The target is a regulatory protein from Pyrococcus furiosus.

Target sequence: MIRLRDLVEDKGVLLLIGNPRWLLKILVDKWSREKKVIIFGKLIISPQHPKNVIIHSDIPSSTTDIYPTVIEGYFDRKDIEKERILTFISNNYRKAPVIIYEEKYYFKRAFKSKLCHYLSYIAAYKRETVNFDKIEIFKLENCKIINRSIYIRRL

Starting binder sequence: MKEVEIPVDNDFSDASILAIRDELIEKYGPPVIARGRTKDGDDVTFTLGPDGDLTVNINYARAALQ

Predicted starting complex, target first:
Amino acid sequence: MIRLRDLVEDKGVLLLIGNPRWLLKILVDKWSREKKVIIFGKLIISPQHPKNVIIHSDIPSSTTDIYPTVIEGYFDRKDIEKERILTFISNNYRKAPVIIYEEKYYFKRAFKSKLCHYLSYIAAYKRETVNFDKIEIFKLENCKIINRSIYIRRL
Amino acid sequence: MKEVEIPVDNDFSDASILAIRDELIEKYGPPVIARGRTKDGDDVTFTLGPDGDLTVNINYARAALQ
Repeated sequence: MIRLRDLVEDKGVLLLIGNPRWLLKILVDKWSREKKVIIFGKLIISPQHPKNVIIHSDIPSSTTDIYPTVIEGYFDRKDIEKERILTFISNNYRKAPVIIYEEKYYFKRAFKSKLCHYLSYIAAYKRETVNFDKIEIFKLENCKIINRSIYIRRL
Repeated sequence: MKEVEIPVDNDFSDASILAIRDELIEKYGPPVIARGRTKDGDDVTFTLGPDGDLTVNINYARAALQ
């Protein structure tokens, strides 16, 4: 069973799709309790430890420290920007966790992308009906799904 | 917590998962863990928590799903 709070504990790459801001907040609050967290994008959550959350508007350009990193947006970016993000990931994913956050449900595109090679997990959020929503956690090895957890929640 | 074995097919649609949830509530009541294996050899666990929330875990026998 894959637990939501245990996604990418110390390293690895997590792709969040379908705009699960609540999950992003849980992860950022967890890490920023004791260390800095870097967000390349906008502040779209209300962090519990704002002094530990560093916001940059630019795309990551180089290897940095061991800080957990959130990158807002990947699939709609220009190819040059995607390559810079992939370079950052290749240099950092074994040192600290990296989150790619997407509002759109880019599930199929993820499996057709160079990003897929780096993914440890995909967490996919979807409102299924007026009465239920669903979060699916896919564990990946070499761009192939080896485990799937489905959390169905009454609204 | 009760642990039971149930037949499991490869249908993990919302309707099928919710039908299994309703059956587990009626037959056993929360909390309960129900386990099964698909025809493809995948191990499936349905966990019905004390609050009525359902979690489904699928451990794939073949790792080449897309």

All structures and binding outcomes here are computed predictions, not measurements.

## Mutant 1: position 58

Changing I to L at position 58, in the binder's fourth strand, decreases predicted affinity relative to the starting design, which remains our reference. Both residues form a backbone hydrogen bond with target R148 and rest against it, so these contacts do not explain the loss. One possibility is that isoleucine, branched at its beta carbon, suits a strand better.

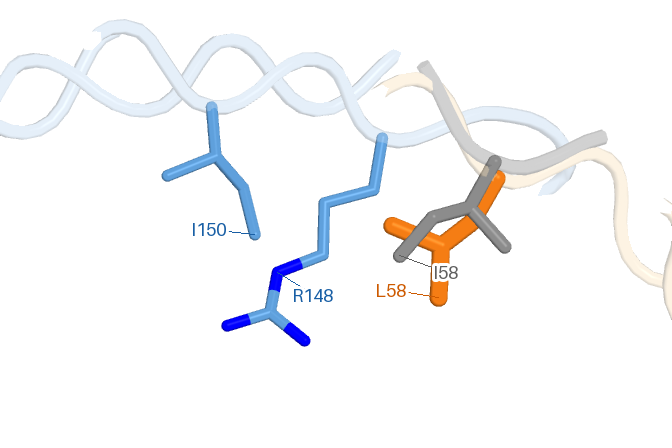
I to L at position 58, with the old side chain in gray, the new one in orange, and target R148 and I150 in blue. The close-ups each come from a single predicted structure, whose polar contacts are dashed; the description keeps to bonds found in a majority of the models.

## Mutant 2: positions 59 and 63

With N to Q at position 59 and A to P at position 63, the binder is predicted to bind more tightly. Both original residues only graze the target. In the fourth strand, the longer Q59 hydrogen-bonds to target N147 and the backbone of I146, while P63, in the following loop, sits against target K144 and I146. Binder I58 loses its hydrogen bond to target N147. Neither edit can be credited alone, and both enter the new reference.

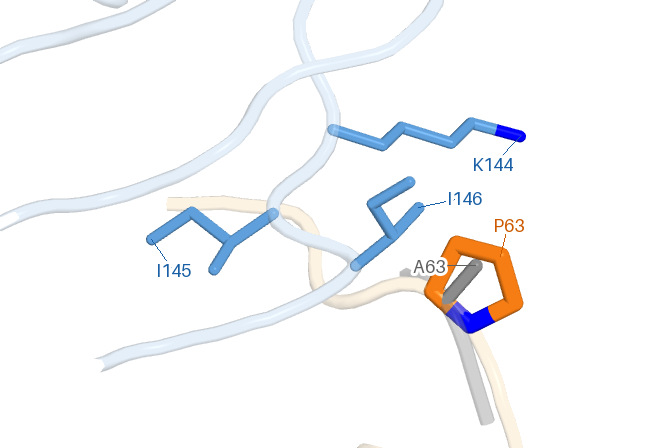
A to P at position 63, beside target K144, I145 and I146.

## Mutant 3: position 53

Predicted affinity is essentially unchanged by D to E at position 53. Either acidic side chain makes only marginal contact from the fourth strand with target I152, R153 and R154. The extra length creates no salt bridge to the arginines, and the reference keeps D53.

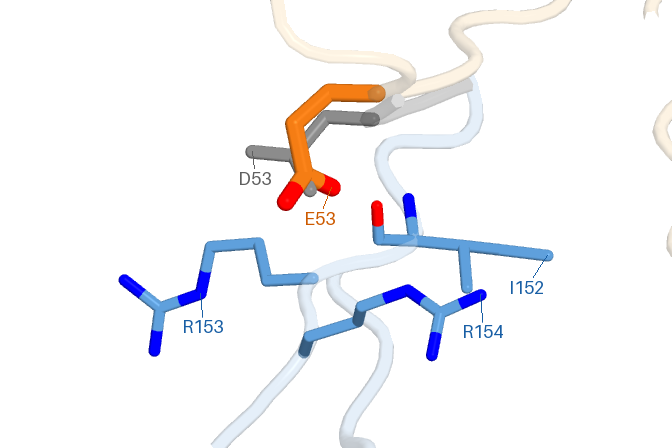
D to E at position 53, with target I152, R153 and R154.

## Mutant 4: position 64

The edit A to V at position 64 is expected to enhance affinity. This loop residue shares a backbone hydrogen bond with target I145 before and after, so no new contact accounts for the gain. Valine may favor the extended backbone shape that this bond needs. V64 is carried forward.

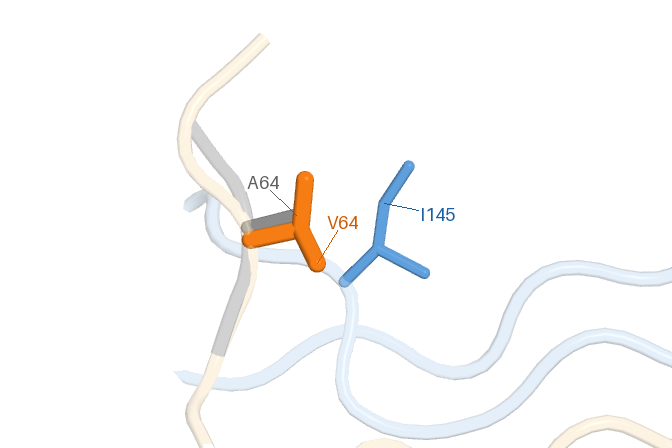
A to V at position 64, next to target I145.

## Mutant 5: position 60

A binder with Y to D at position 60 is predicted to bind far more weakly. In the reference, Y60 lies just past the fourth strand, covering target I145, I146, N147 and R148 and pairing its backbone with I146. The mutant cannot be placed reliably on the target. A small, charged side chain probably cannot replace the ring's broad packing surface, and Y60 stays.

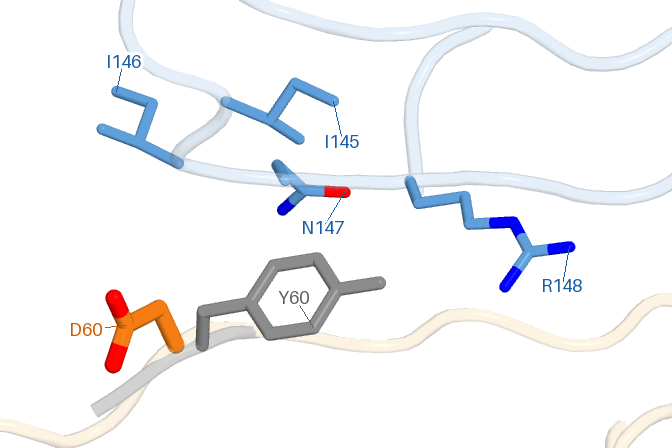
Y to D at position 60, with target I145 through R148.

## Mutant 6: position 60

Changing Y to L at position 60 is expected to reduce affinity. Leucine preserves the backbone bond and the packing with target I145 and I146, but no longer lies against N147 or R148. Binder N57 and I58 gain hydrogen bonds to target N147, apparently without making up the difference. Hydrophobicity alone seems insufficient without tyrosine's reach, and the reference stands.

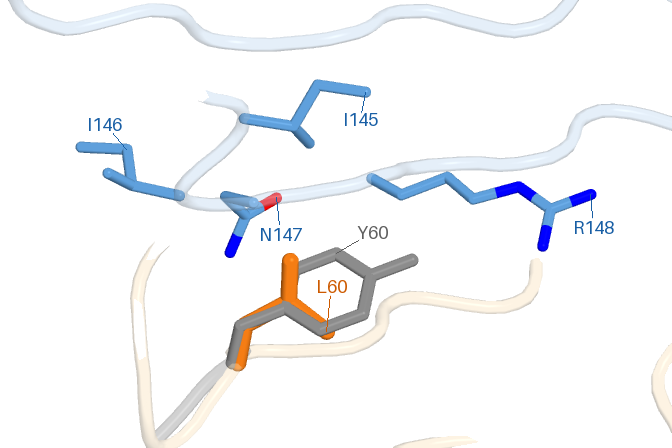
Y to L at position 60, alongside target I145 through R148.

## Mutant 7: position 64

Predicted affinity decreases with V to Y at position 64. Tyrosine keeps the backbone bond to target I145 and even adds packing against it, so an added contact need not mean an improvement. Valine's advantage over both alanine and tyrosine may lie in its backbone preference. The reference retains V64.

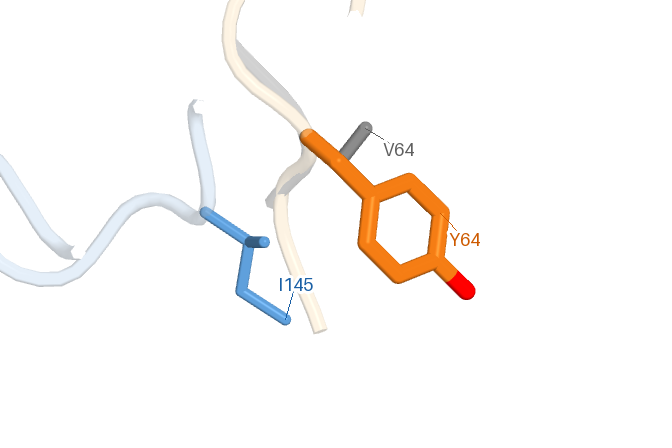
V to Y at position 64, beside target I145.

## Mutant 8: position 63

With P to I at position 63, the design is predicted to bind much worse. Isoleucine still touches target K144 but loses proline's packing against I146, while binder N57 gains a hydrogen bond to target N147. Proline's ring restricts the backbone and may hold the loop in a shape that fits this surface. P63 remains.

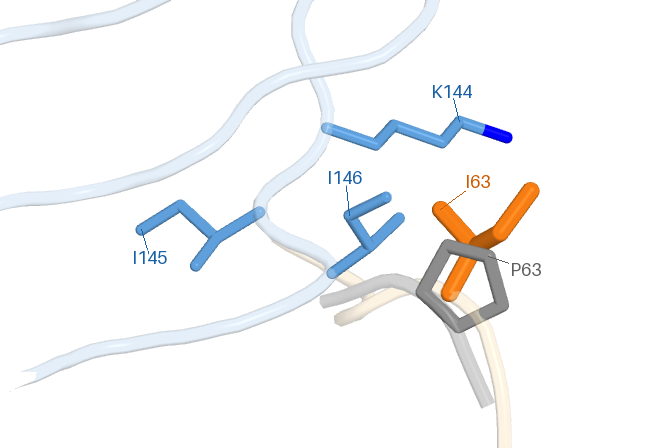
P to I at position 63, with target K144, I145 and I146.

## Mutant 9: positions 58 and 60

Combining I to D at position 58 with Y to F at position 60 sharply decreases predicted affinity. D58 trades packing against target R148 for a salt bridge with it. F60 covers the same residues as tyrosine but lacks the backbone bond to target I146. Binder Q59 also loses its bond to I146, and binder L65 leaves target K144, although binder N57 gains hydrogen bonds to target N147 and R148.

Aspartate is a poor strand former and might unsettle this whole stretch, but the two edits cannot be separated. Neither is kept.

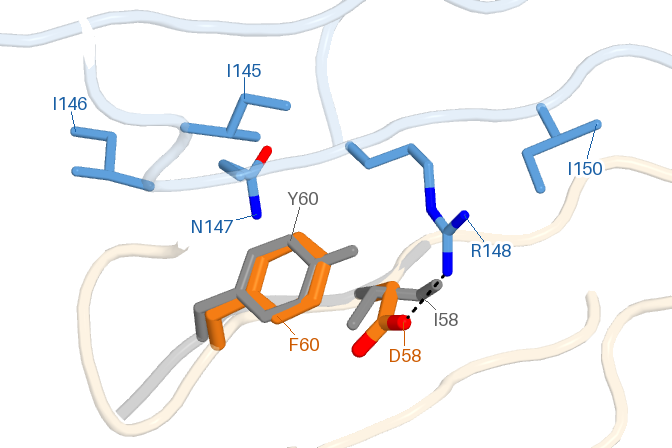
I to D at position 58 and Y to F at position 60, with target I145 through R148 and I150.

## Mutant 10: position 62

The edit R to Y at position 62 leaves predicted affinity about level. Both residues merely brush target I145 from the loop, which may be why such different chemistry matters so little. The reference keeps R62.

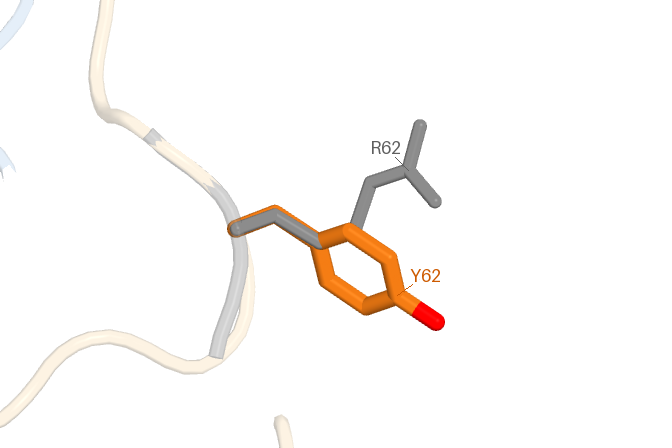
R to Y at position 62, with no target residue near enough to draw.

## Mutant 11: positions 54 and 64

Together, L to A at position 54 and V to A at position 64 are expected to reduce affinity. The backbone bonds survive, from strand position 54 to target I152 and from loop position 64 to target I145. The second edit reverses the gain of mutant 4 and could explain the loss by itself, leaving the role of the L54 side chain unresolved. Both edits are dropped.

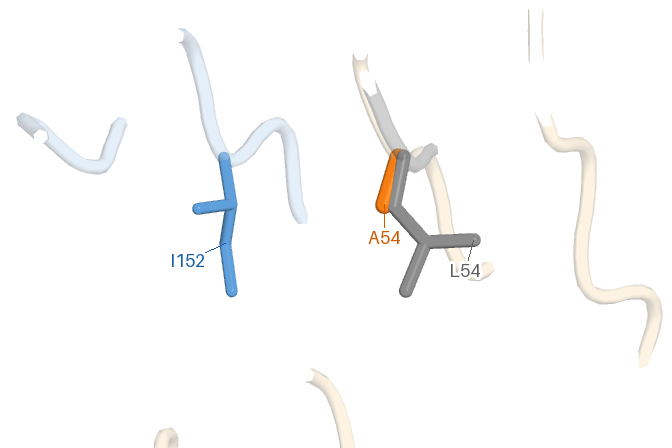
L to A at position 54, next to target I152.

## Mutant 12: position 55

After T to V at position 55, the binder is predicted to bind better. Both residues pack from the fourth strand against target M1 and Y151. Valine has nearly threonine's shape, with a methyl in place of the hydroxyl, which plausibly suits these largely nonpolar neighbors. Although binder Q59 loses its hydrogen bond to target N147, this mutant becomes the reference.

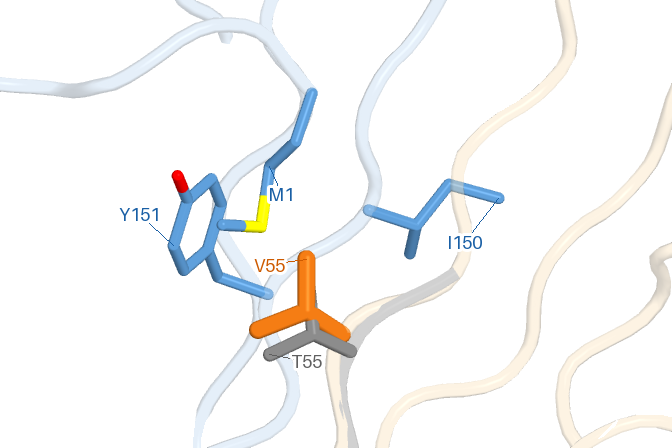
T to V at position 55, with target M1, I150 and Y151.

## Mutant 13: position 63

Changing P to M at position 63 decreases predicted affinity. Where proline rests on target K144 and I146, methionine finds no lasting contact. Binder V64 also loses its backbone bond to target I145, and binder Q66 comes away from target F107 and F111. This supports the idea that proline positions the binder's tail, and P63 stays.

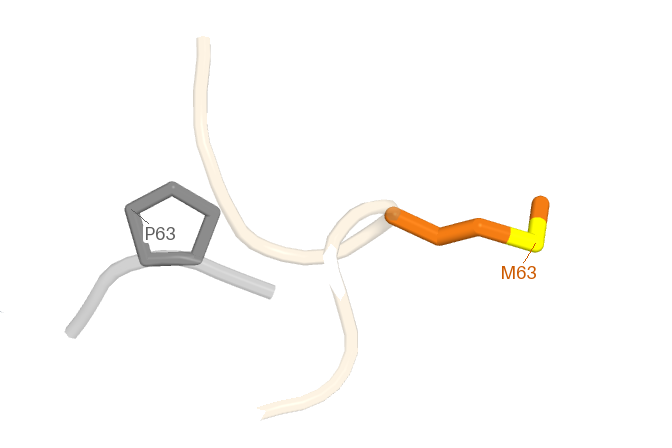
P to M at position 63, with the old binder overlaid on the new pose and no target residue close enough to show.

## Mutant 14: position 60

The edit Y to A at position 60 is expected to reduce affinity greatly. Alanine retains the backbone bond and packing with target I146 but gives up I145, N147 and R148. Other losses follow: binder I17 from target I150, binder P63 from target K144, and the bond between binder V64 and target I145. Binder Q59 does regain its bond to target N147. The ring appears to steady the wider interface, and the reference keeps it.

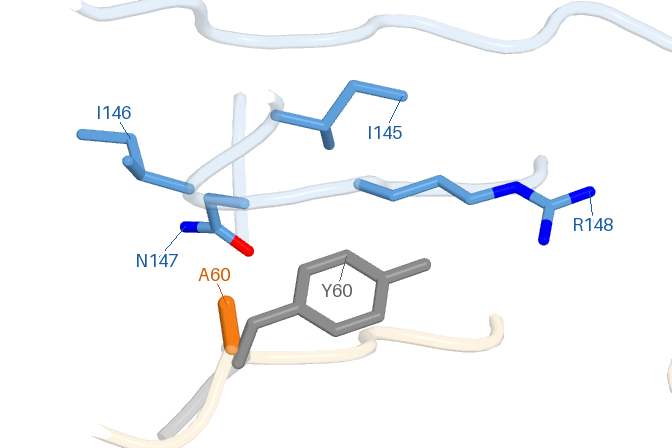
Y to A at position 60, beside target I145 through R148.

## Mutant 15: position 55

With V to I at position 55, the design is predicted to bind about as tightly as the reference. Isoleucine meets the same target residues, M1 and Y151, and binder Q66 picks up contact with target I145. A nonpolar, beta-branched residue seems sufficient, with no evident reward for extra size. V55 is retained.

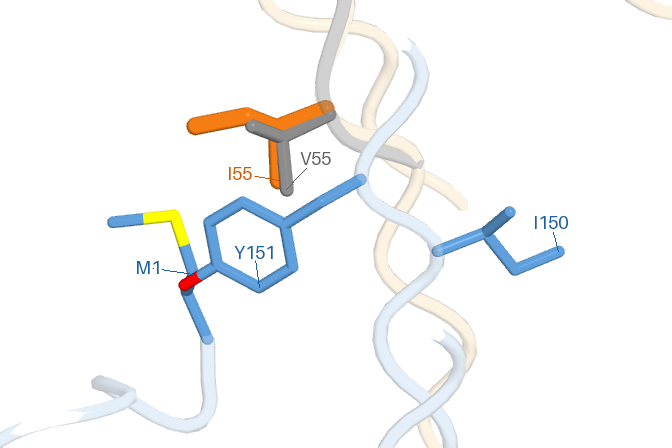
V to I at position 55, alongside target M1, I150 and Y151.

## Mutant 16: positions 12 and 63

A mutant carrying F to M at position 12 and P to S at position 63 is predicted to bind more weakly. Loop residue F12 only skims target R148 and I150, and M12 has no persistent contact. S63 keeps target K144 but loses I146, and binder I17 loses its packing with target I150. The result fits the other proline replacements, though position 12 may contribute. Neither edit is adopted.

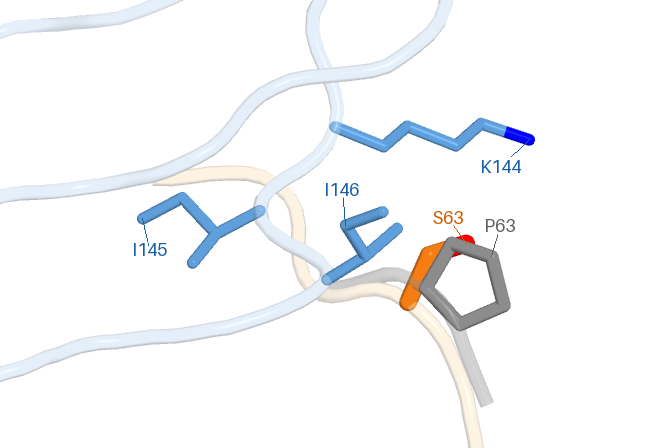
P to S at position 63, with target K144, I145 and I146.

## Mutant 17: position 62

Changing R to K at position 62 has no clear effect on predicted affinity. Lysine preserves the positive charge and, like arginine, hardly reaches target I145. This loop side chain again looks peripheral, and the reference is unchanged.

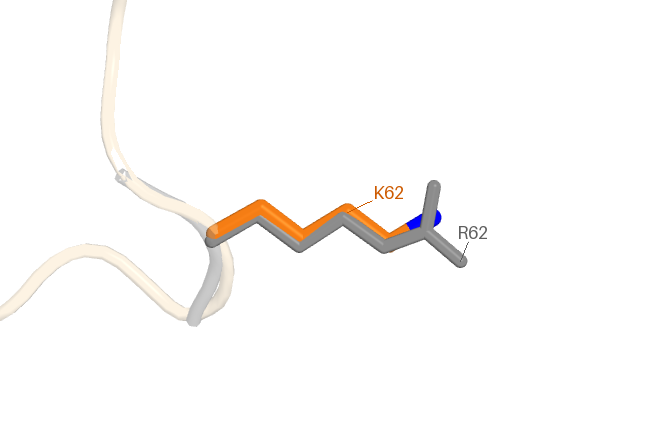
R to K at position 62, with no target residue within drawing distance.

## What the target wants from a binder

The best design is mutant 12, which is predicted to bind far more tightly than the start. It carries T to V at position 55, N to Q at position 59, A to P at position 63 and A to V at position 64.

Final binder sequence: MKEVEIPVDNDFSDASILAIRDELIEKYGPPVIARGRTKDGDDVTFTLGPDGDLVVNIQYARPVLQ

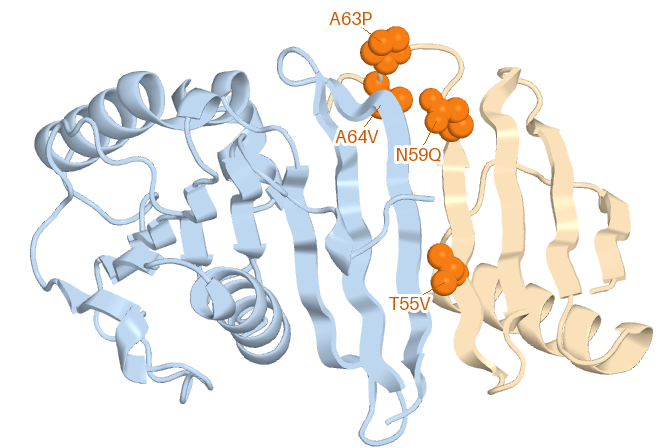
The final complex, with the target in pale blue, the binder in pale orange and side chains that differ from the start as orange spheres.

The predictions favor a binder that pairs its backbone with the target strand running from K144 to R154. Binder L54, V56, I58, Y60 and V64 hydrogen-bond to target I152, I150, R148, I146 and I145, respectively. From the binder's first helix, I17 packs against target I150 and I152, and D14 forms a salt bridge with target K134. At the binder's tail, L65 meets target K144, and Q66 meets target F107 and F111. These supporting residues are not tested by any edit.

Among the binder side chains tried, the predictions favor a broad tyrosine ring at 60 and proline at 63. They also favor nonpolar, beta-branched residues: valine or isoleucine at 55, isoleucine at 58 and valine at 64. Glutamine at 59 supplies a hydrogen bond, though its own contribution is not isolated, and positions 53 and 62 tolerate the substitutions tried.

The edits to avoid, on these predictions, are small or nonaromatic residues at 60, replacement of the proline at 63, leucine at 58, and alanine or tyrosine at 64. A new salt bridge or hydrogen bond is no assurance of higher predicted affinity when nearby packing or backbone pairing is lost.